Scientist: The target is a Mammaliicoccus transcriptional regulator with a SarA/SarZ/Rot-like helix-turn-helix domain.

Its sequence is: MTTQSYSEAITTCSEFFDYQNKIDNIFLVIEQNYGLKKHEFFFLMKLNEVGEVHLKDAIEKGYIKQNKSARAIKRLFEKKYILKNRLKSDERAVILRFNDDYKEEFNKIMQEVLFMLKDQ

The starting antibody Fv, numbered sequentially along each chain, is: VH: EVQLVQSGAEVKKPGSSVKVSCKASGGIFRTAIISWVRQAPGQGLEWMGVIFVILDRINYAQKFQGRVTITADESTSTAYMELSSLRSEDTAVYYCARSKSLFLDLLYWGQGTLVTVSS VL: NFMLTQPHSVSESPGKTVTISCTRSSGSDGITFYQWYQQRPGSAPTTVIYEDKKRPSGVPDRFSGSIDSSSNSASLTISGLKTEDEADYYCQSHDLSRYIAVFGGGTKLTVL

Folding the sequences together gives this model.
């Protein structure tokens, strides 16, 4: 790796880590203001896009990690962002749905995230 | 509970500068959004500018651009507003206020700092 | 930038209802909210309405906010007027694209 190529790599990696730090700071603000963790916001964003999903499929598609899913679903349900149903044939089969009554509140939060991402 | 305590009243001569402090407690300072608002005697409220502490993002009202400097010190949980090139019409009570959200909804107010500019 | 226009003064008798208007000179790009502040003589402002209609803890429900998007306006309504409601009232809004806030000129409420 030449000296110029090494300097370009340092600059690129530094910009990447600066962007990660910016995202982390954004979600400190979102958690403070709305009680939403970054992975909960990400799941809500995916669930809003698809409308509903089986929990098993959400884990397989990477919308939410299995080891975080129970707590995140409980928190999101208590905040009324999601609705959940269990199939009578299998109580482990959980269907998760975005609560449309809270779509405008989530869109407000999305606008705050977009604002904080702008110009950086 | 969020509380904002401002520095004491000041008397200044025209052409000088003033720096007002606003010490925050009862919340996380790093995520604070703090505006400065002034009120001349018998007049209304006038928004001067804002700092979004964690982003180090600062915006000023056009009227004050070039004369006002807003800063924050995380180590002391204190925001500052400095107004330079003071004139008699800058005589006012200066407030700091903390927003609840990005939408500049000023829920928590300091007690105000009277700045008198007299020749 | 934009302006917010309020009446200079309003008056009404105790027990009655008053509405204070706030008209924005131009629409905005994106989400816009109105706030309302109460200021008694010699005191710092306090917030009575934020995000159009929300009341901070401790603000009685006889204070309410409304908006009319078609006229670029907001209103503060105070029902069951009390003498303690006599104060100056300011509306405030923002322009998120420029990240600025603007206050209305204020309305003096007299309770006779």

Colleague: All structures and binding outcomes here are computed predictions, not measurements.

Scientist: Take heavy-chain T31Y and I54Y. T31 rests against target L28 and V29, and I54 against target N25 and L28. Is this an upgrade over the starting design?

Colleague: No, it's predicted to be a large downgrade, with no reliable bound pose. Tyrosines may be too bulky so close to this helix, though neither edit can be blamed alone. The start remains the running best.

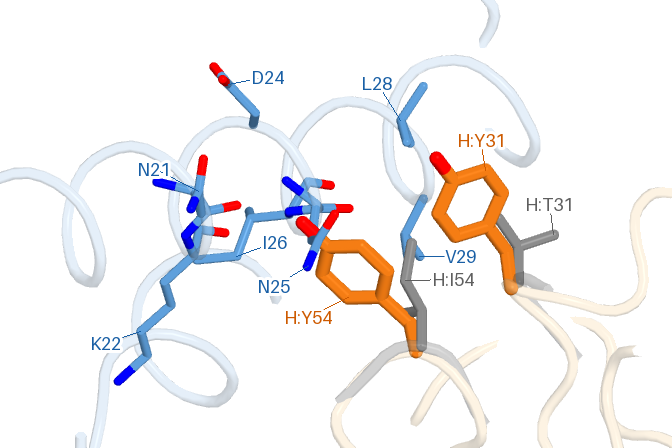
Heavy-chain T31Y and I54Y laid onto the earlier design's pose, with old side chains gray, new ones orange, and target residues, including N25, L28 and V29, blue. Only one of the repeated predictions is pictured each time, with dashes for its possible hydrogen bonds; the description keeps to bonds found in a majority of the models.

Scientist: Heavy-chain F103 lies against target K108 and E112, and light-chain Y99 against target F115. Were the binder to carry F103P and Y99F, how would it fare?

Colleague: Likely far worse than the running best, and its placement is uncertain. Proline removes the aromatic ring and restricts the backbone, which could distort CDR-H3. The lost tyrosine hydroxyl may also matter.

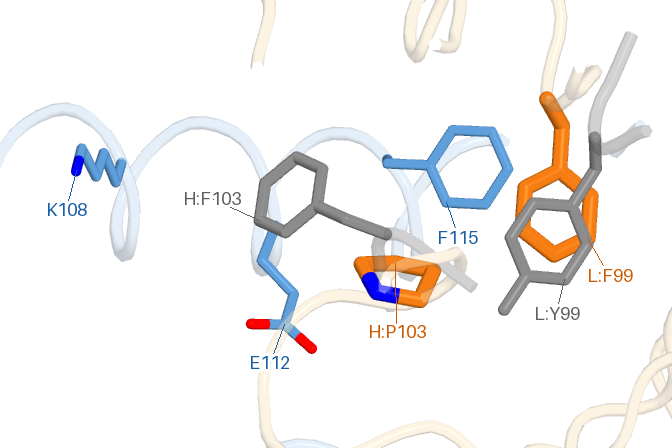
Heavy-chain F103P and light-chain Y99F with target K108, E112 and F115.

Scientist: Do heavy-chain T31Y and R57M improve binding? T31 touches target L28 and V29. R57 leans on target F115, hydrogen-bonds to its backbone and forms a salt bridge with target D119.

Colleague: No, predicted binding is much worse, and no convincing complex emerges. Methionine keeps a long side chain but lacks arginine's charge and hydrogen-bond donors, a loss that may compound crowding from the tyrosine.

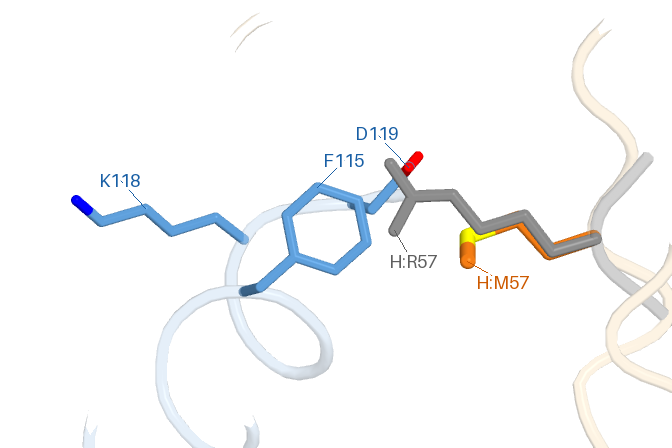
Heavy-chain R57M with target F115, K118 and D119.

Scientist: In the heavy chain, R30 hydrogen-bonds to target N25 and L55 touches target M116. After R30P and L55V, does binding go down?

Colleague: Yes, it's expected to fall sharply, and the pose is unresolved. Proline cannot supply that hydrogen bond, and the shorter valine may not reach the methionine. Either could contribute.

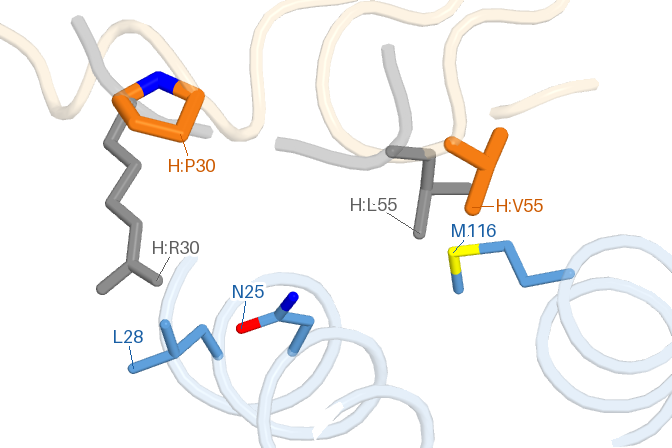
Heavy-chain L55V and R30P with target N25, L28 and M116.

Scientist: Would a variant with heavy-chain I54T and F103N bind better or worse? I54 meets target N25 and L28, while F103 meets target K108 and E112.

Colleague: Far worse in the prediction, with no dependable contacts to inspect. Both edits put smaller, polar groups in place of hydrophobic ones, so lost packing is a plausible cause.

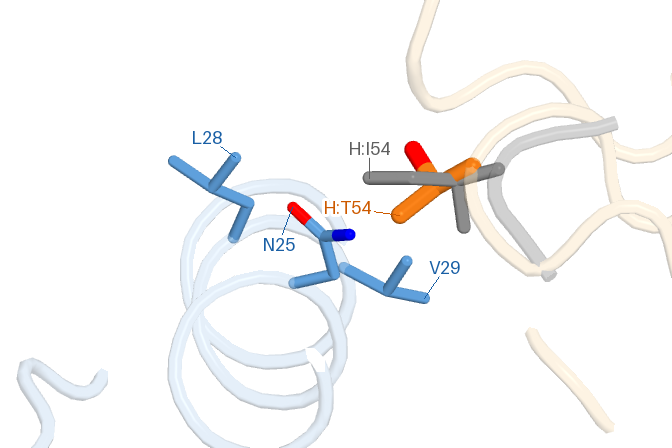
Heavy-chain I54T with target N25, L28 and V29.

Scientist: Heavy-chain S101 only grazes target Y34 and E112, near where heavy-chain F103 covers target K108 and E112. Is S101M with F103M an upgrade?

Colleague: No, it's a steep predicted downgrade, without a settled pose. Methionine is hydrophobic, so that property alone seems insufficient in this loop. Extra bulk at 101 or extra flexibility at 103 might be responsible.

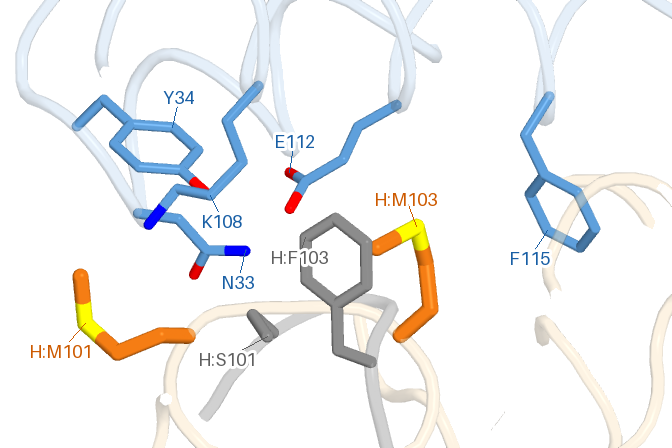
Heavy-chain S101M and F103M with target N33, Y34, K108, E112 and F115.

Scientist: How would the binder fare with heavy-chain I54F and light-chain I31V? The first isoleucine contacts target N25 and L28, the second target K108 and Q111.

Colleague: Likely much worse, and it can't be placed with confidence. A rigid ring may fit poorly against one helix, while valine offers less surface to the other.

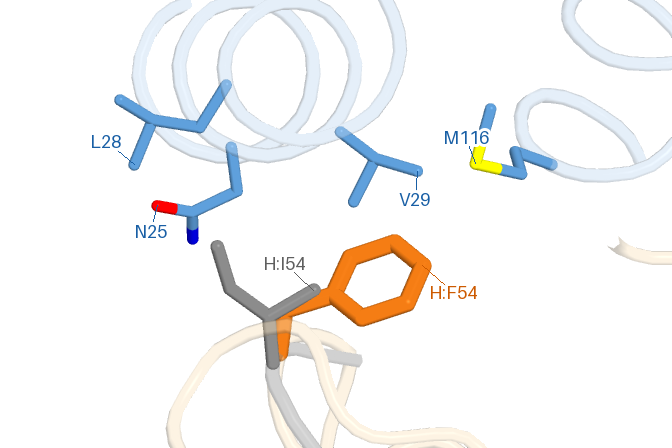
Heavy-chain I54F with target N25, L28, V29 and M116.

Scientist: Do heavy-chain I54L and K100T help? I54 sits on target N25 and L28, whereas K100 just brushes target N33.

Colleague: No, computed binding is far worse, with no trustworthy pose. Leucine matches isoleucine in size, so branching may matter at 54, but K100T could instead be disturbing CDR-H3.

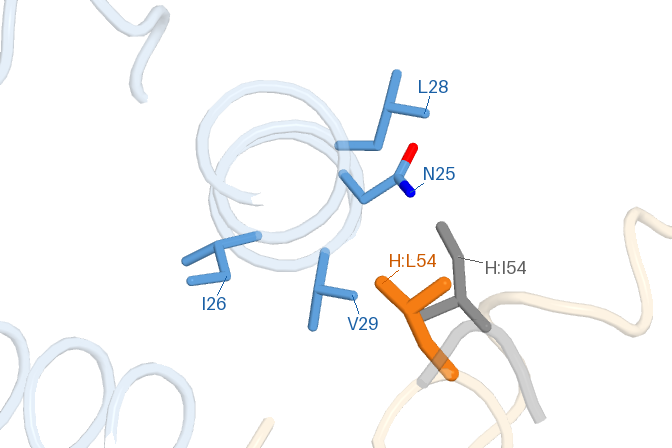
Heavy-chain I54L with target N25, I26, L28 and V29.

Scientist: Heavy-chain T31 touches target L28 and V29, and light-chain I31 touches target K108 and Q111. Does binding drop after T31R and I31R?

Colleague: Yes, a large drop is predicted, and the bound arrangement is unclear. In the earlier pose, one arginine would face a hydrophobic patch and the other a positive lysine, both probably unfavorable settings.

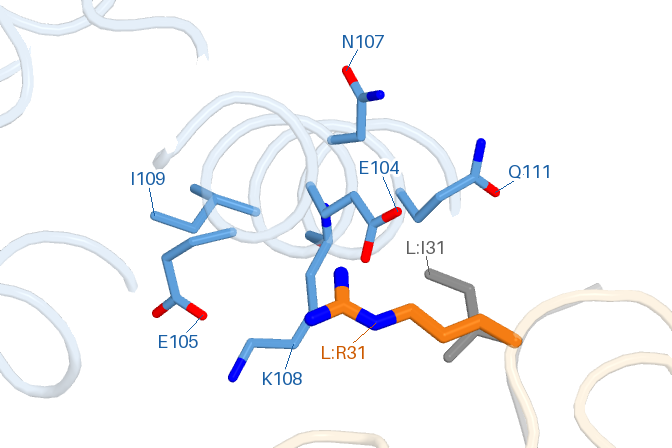
Light-chain I31R laid onto the earlier design's pose, with target residues including E105, N107, K108 and Q111.

Scientist: Would heavy-chain K100G with light-chain D52N bind better or worse? K100 skims target N33, and D52 has no lasting target contact.

Colleague: Neither; it's predicted to be about the same. G100 still hardly meets N33, and N52 makes no stable contact, suggesting that neither original side chain is essential. The start is still the running best.

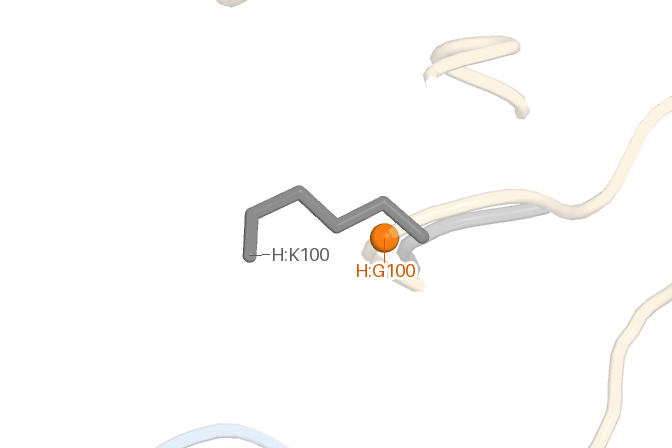
Heavy-chain K100G, with no target residue near enough to draw.

Scientist: Heavy-chain I54 lies on target N25 and L28, and light-chain E51 forms a salt bridge with target K108. Is I54A with E51N an upgrade?

Colleague: No, it's modelled as a major downgrade, with no credible pose. Alanine removes most of the packing surface and asparagine removes the charge, so both sites may suffer.

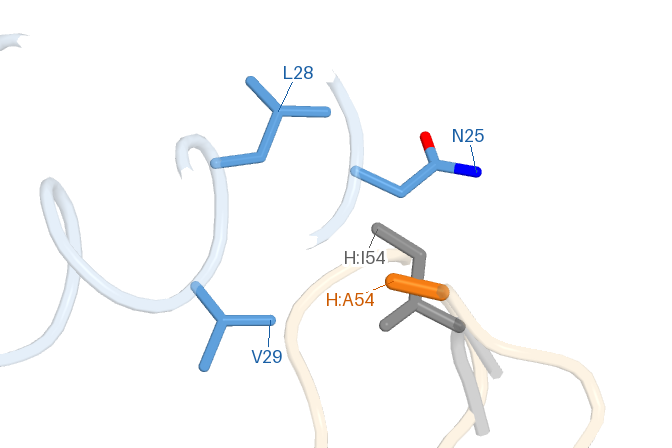
Heavy-chain I54A with target N25, L28 and V29.

Scientist: Suppose the binder carries heavy-chain L102V and light-chain D52N. L102 nestles against target E112, F115 and M116, while D52 has no regular partner on the target. How does it fare?

Colleague: Likely better. V102 keeps those contacts and adds a backbone hydrogen bond to E112. N52 still has no consistent target contact, but light-chain K54 gains a salt bridge with target E105. The smaller valine may let the loop sit closer. D52N brings no clear gain alongside K100G, which points toward L102V without isolating it. Both edits carry forward into the new running best.

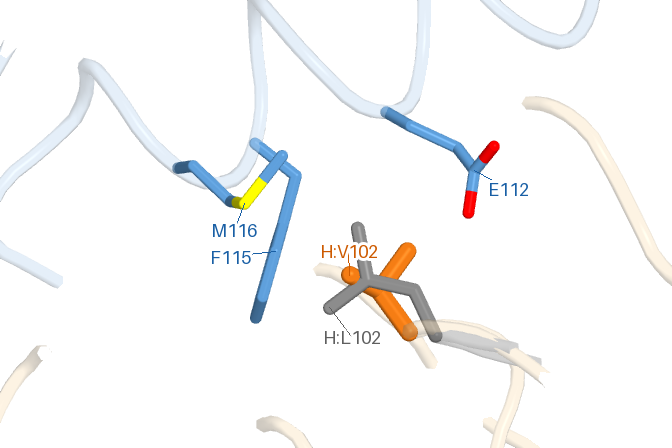
Heavy-chain L102V with target E112, F115 and M116.

Scientist: In that design, heavy-chain T31 touches target L28 and V29 and hydrogen-bonds to target Q32, while light-chain L96 rests on target F115. Do T31Y and L96S improve binding?

Colleague: No, it's predicted to be far worse. Y31 contacts L28, V29 and Q32 without the hydrogen bond, and S96 loses its hold on the target. Heavy-chain F52 also comes away from target V29 and M116, and heavy-chain I54 from target L28. That fits a bulky tyrosine pushing its neighbors off the helix, although L96S may share the blame.

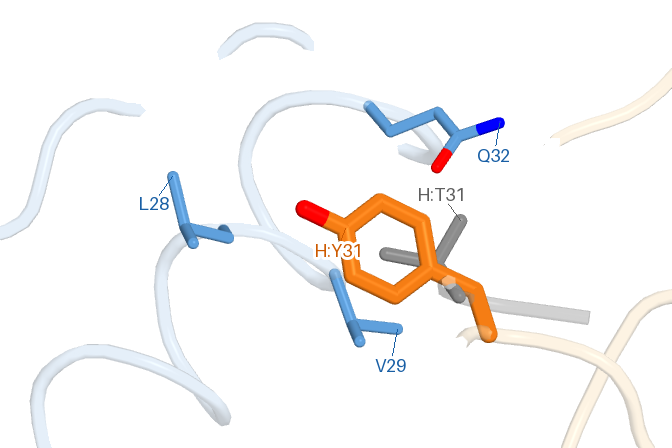
Heavy-chain T31Y with target L28, V29 and Q32.

Scientist: Heavy-chain I28 lies against target Q32, and light-chain Y99 against target F115. After I28T and Y99W, does binding go down?

Colleague: No, predicted binding goes up, and both edits join the running best. W99 stays on F115, perhaps covering it better with its larger ring system, while T28 only grazes Q32. However, heavy-chain V102 loses its hydrogen bond to target E112 and its contact with target M116, and heavy-chain F103 leaves E112. The contacts alone don't explain the gain.

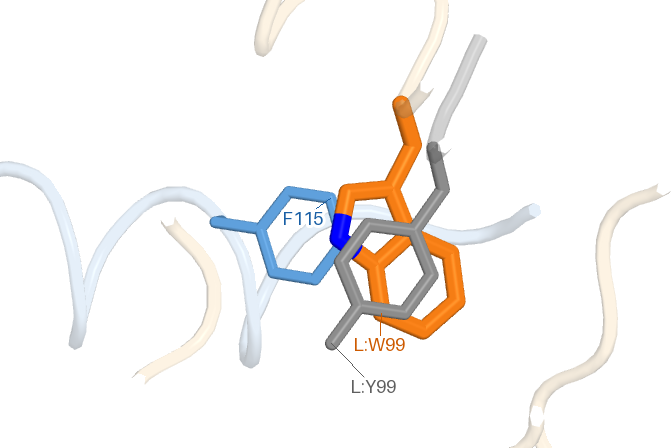
Light-chain Y99W with target F115.

Scientist: Would heavy-chain F103S with light-chain E51R bind better or worse? Both old residues engage target K108, F103 by packing and E51 through a salt bridge.

Colleague: Far worse than the running best, by prediction. S103 hydrogen-bonds to target E112. R51 forms a salt bridge with E112, and both touches and hydrogen-bonds to target Y34. Heavy-chain V102 regains target M116, and light-chain K54 is no longer close to the like charge of K108. Yet neither new residue holds K108, which suggests that its partners matter more than these gains.

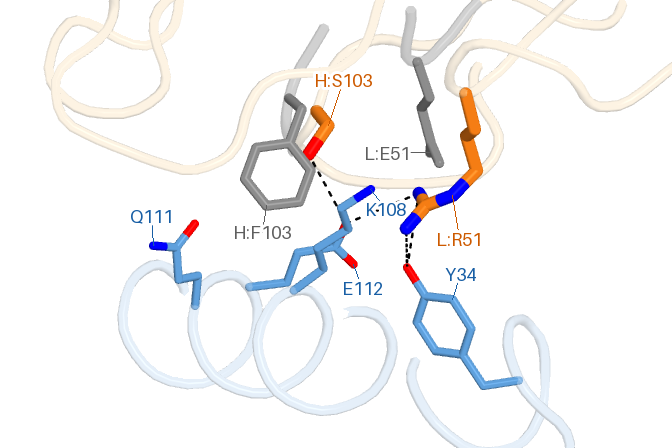
Light-chain E51R and heavy-chain F103S with target Y34, K108, Q111 and E112.

Scientist: In the heavy chain, F52 spans target V29 and M116, and F103 covers target K108. Is F52I with F103L an upgrade?

Colleague: No, it's a predicted sideways move, so neither edit is kept. I52 retains only M116, while L103 contacts K108 and target E112. Elsewhere in the heavy chain, L55 reaches target I26, K100 meets target Y34 and R57 hydrogen-bonds to the M116 backbone, but R30 and T31 lose their hydrogen bonds to target N25 and Q32. Gains and losses may cancel.

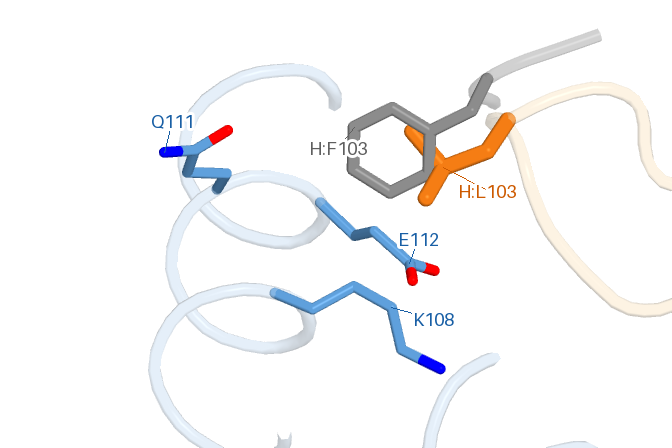
Heavy-chain F103L with target K108, Q111 and E112.

Scientist: Which design is best overall?

Colleague: The one with heavy-chain I28T and L102V and light-chain D52N and Y99W. It's predicted to bind far better than the start, with moderate confidence in the modelled interface.

Its sequence is: VH: EVQLVQSGAEVKKPGSSVKVSCKASGGTFRTAIISWVRQAPGQGLEWMGVIFVILDRINYAQKFQGRVTITADESTSTAYMELSSLRSEDTAVYYCARSKSVFLDLLYWGQGTLVTVSS VL: NFMLTQPHSVSESPGKTVTISCTRSSGSDGITFYQWYQQRPGSAPTTVIYENKKRPSGVPDRFSGSIDSSSNSASLTISGLKTEDEADYYCQSHDLSRWIAVFGGGTKLTVL

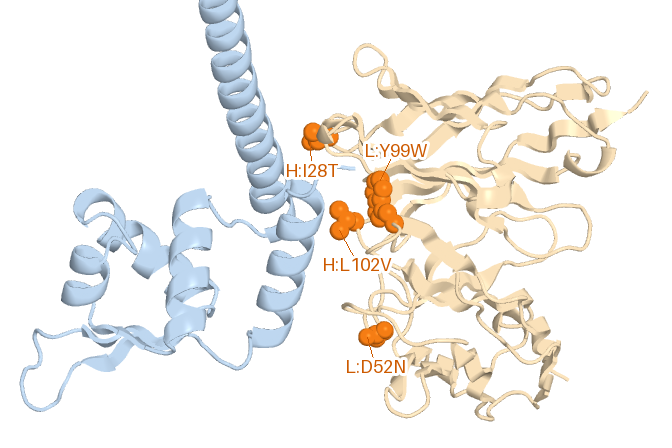
The whole final complex, with the target pale blue, the binder pale orange and side chains that differ from the start as orange spheres.

Scientist: What does this target want from a binder?

Colleague: Around target F115 and M116, the predictions favor hydrophobic cover. Heavy-chain V102 and light-chain L96 and W99 surround F115, heavy-chain F52 and L55 meet M116, and heavy-chain R57 donates hydrogen bonds to the target backbone at F115 and K118.

At target K108, they favor nonpolar packing from heavy-chain F103 and light-chain I31 and F33, with light-chain E51 supplying the opposite charge. Light-chain K54 pairs with target E105 nearby. Leucine appears tolerable at heavy-chain 103, at least alongside F52I.

Along the target helix from N25 to Q32, they favor compact, beta-branched residues at heavy-chain 31 and 54, specifically threonine and isoleucine, with heavy-chain R30 as a hydrogen-bond donor.

Because the edits come in pairs, advice on single positions is tentative. Still, the predictions argue against bulky residues at heavy-chain 31, replacing heavy-chain I54, prolines at heavy-chain 30 or 103, and stripping target K108 of its hydrophobic cover and acidic partner.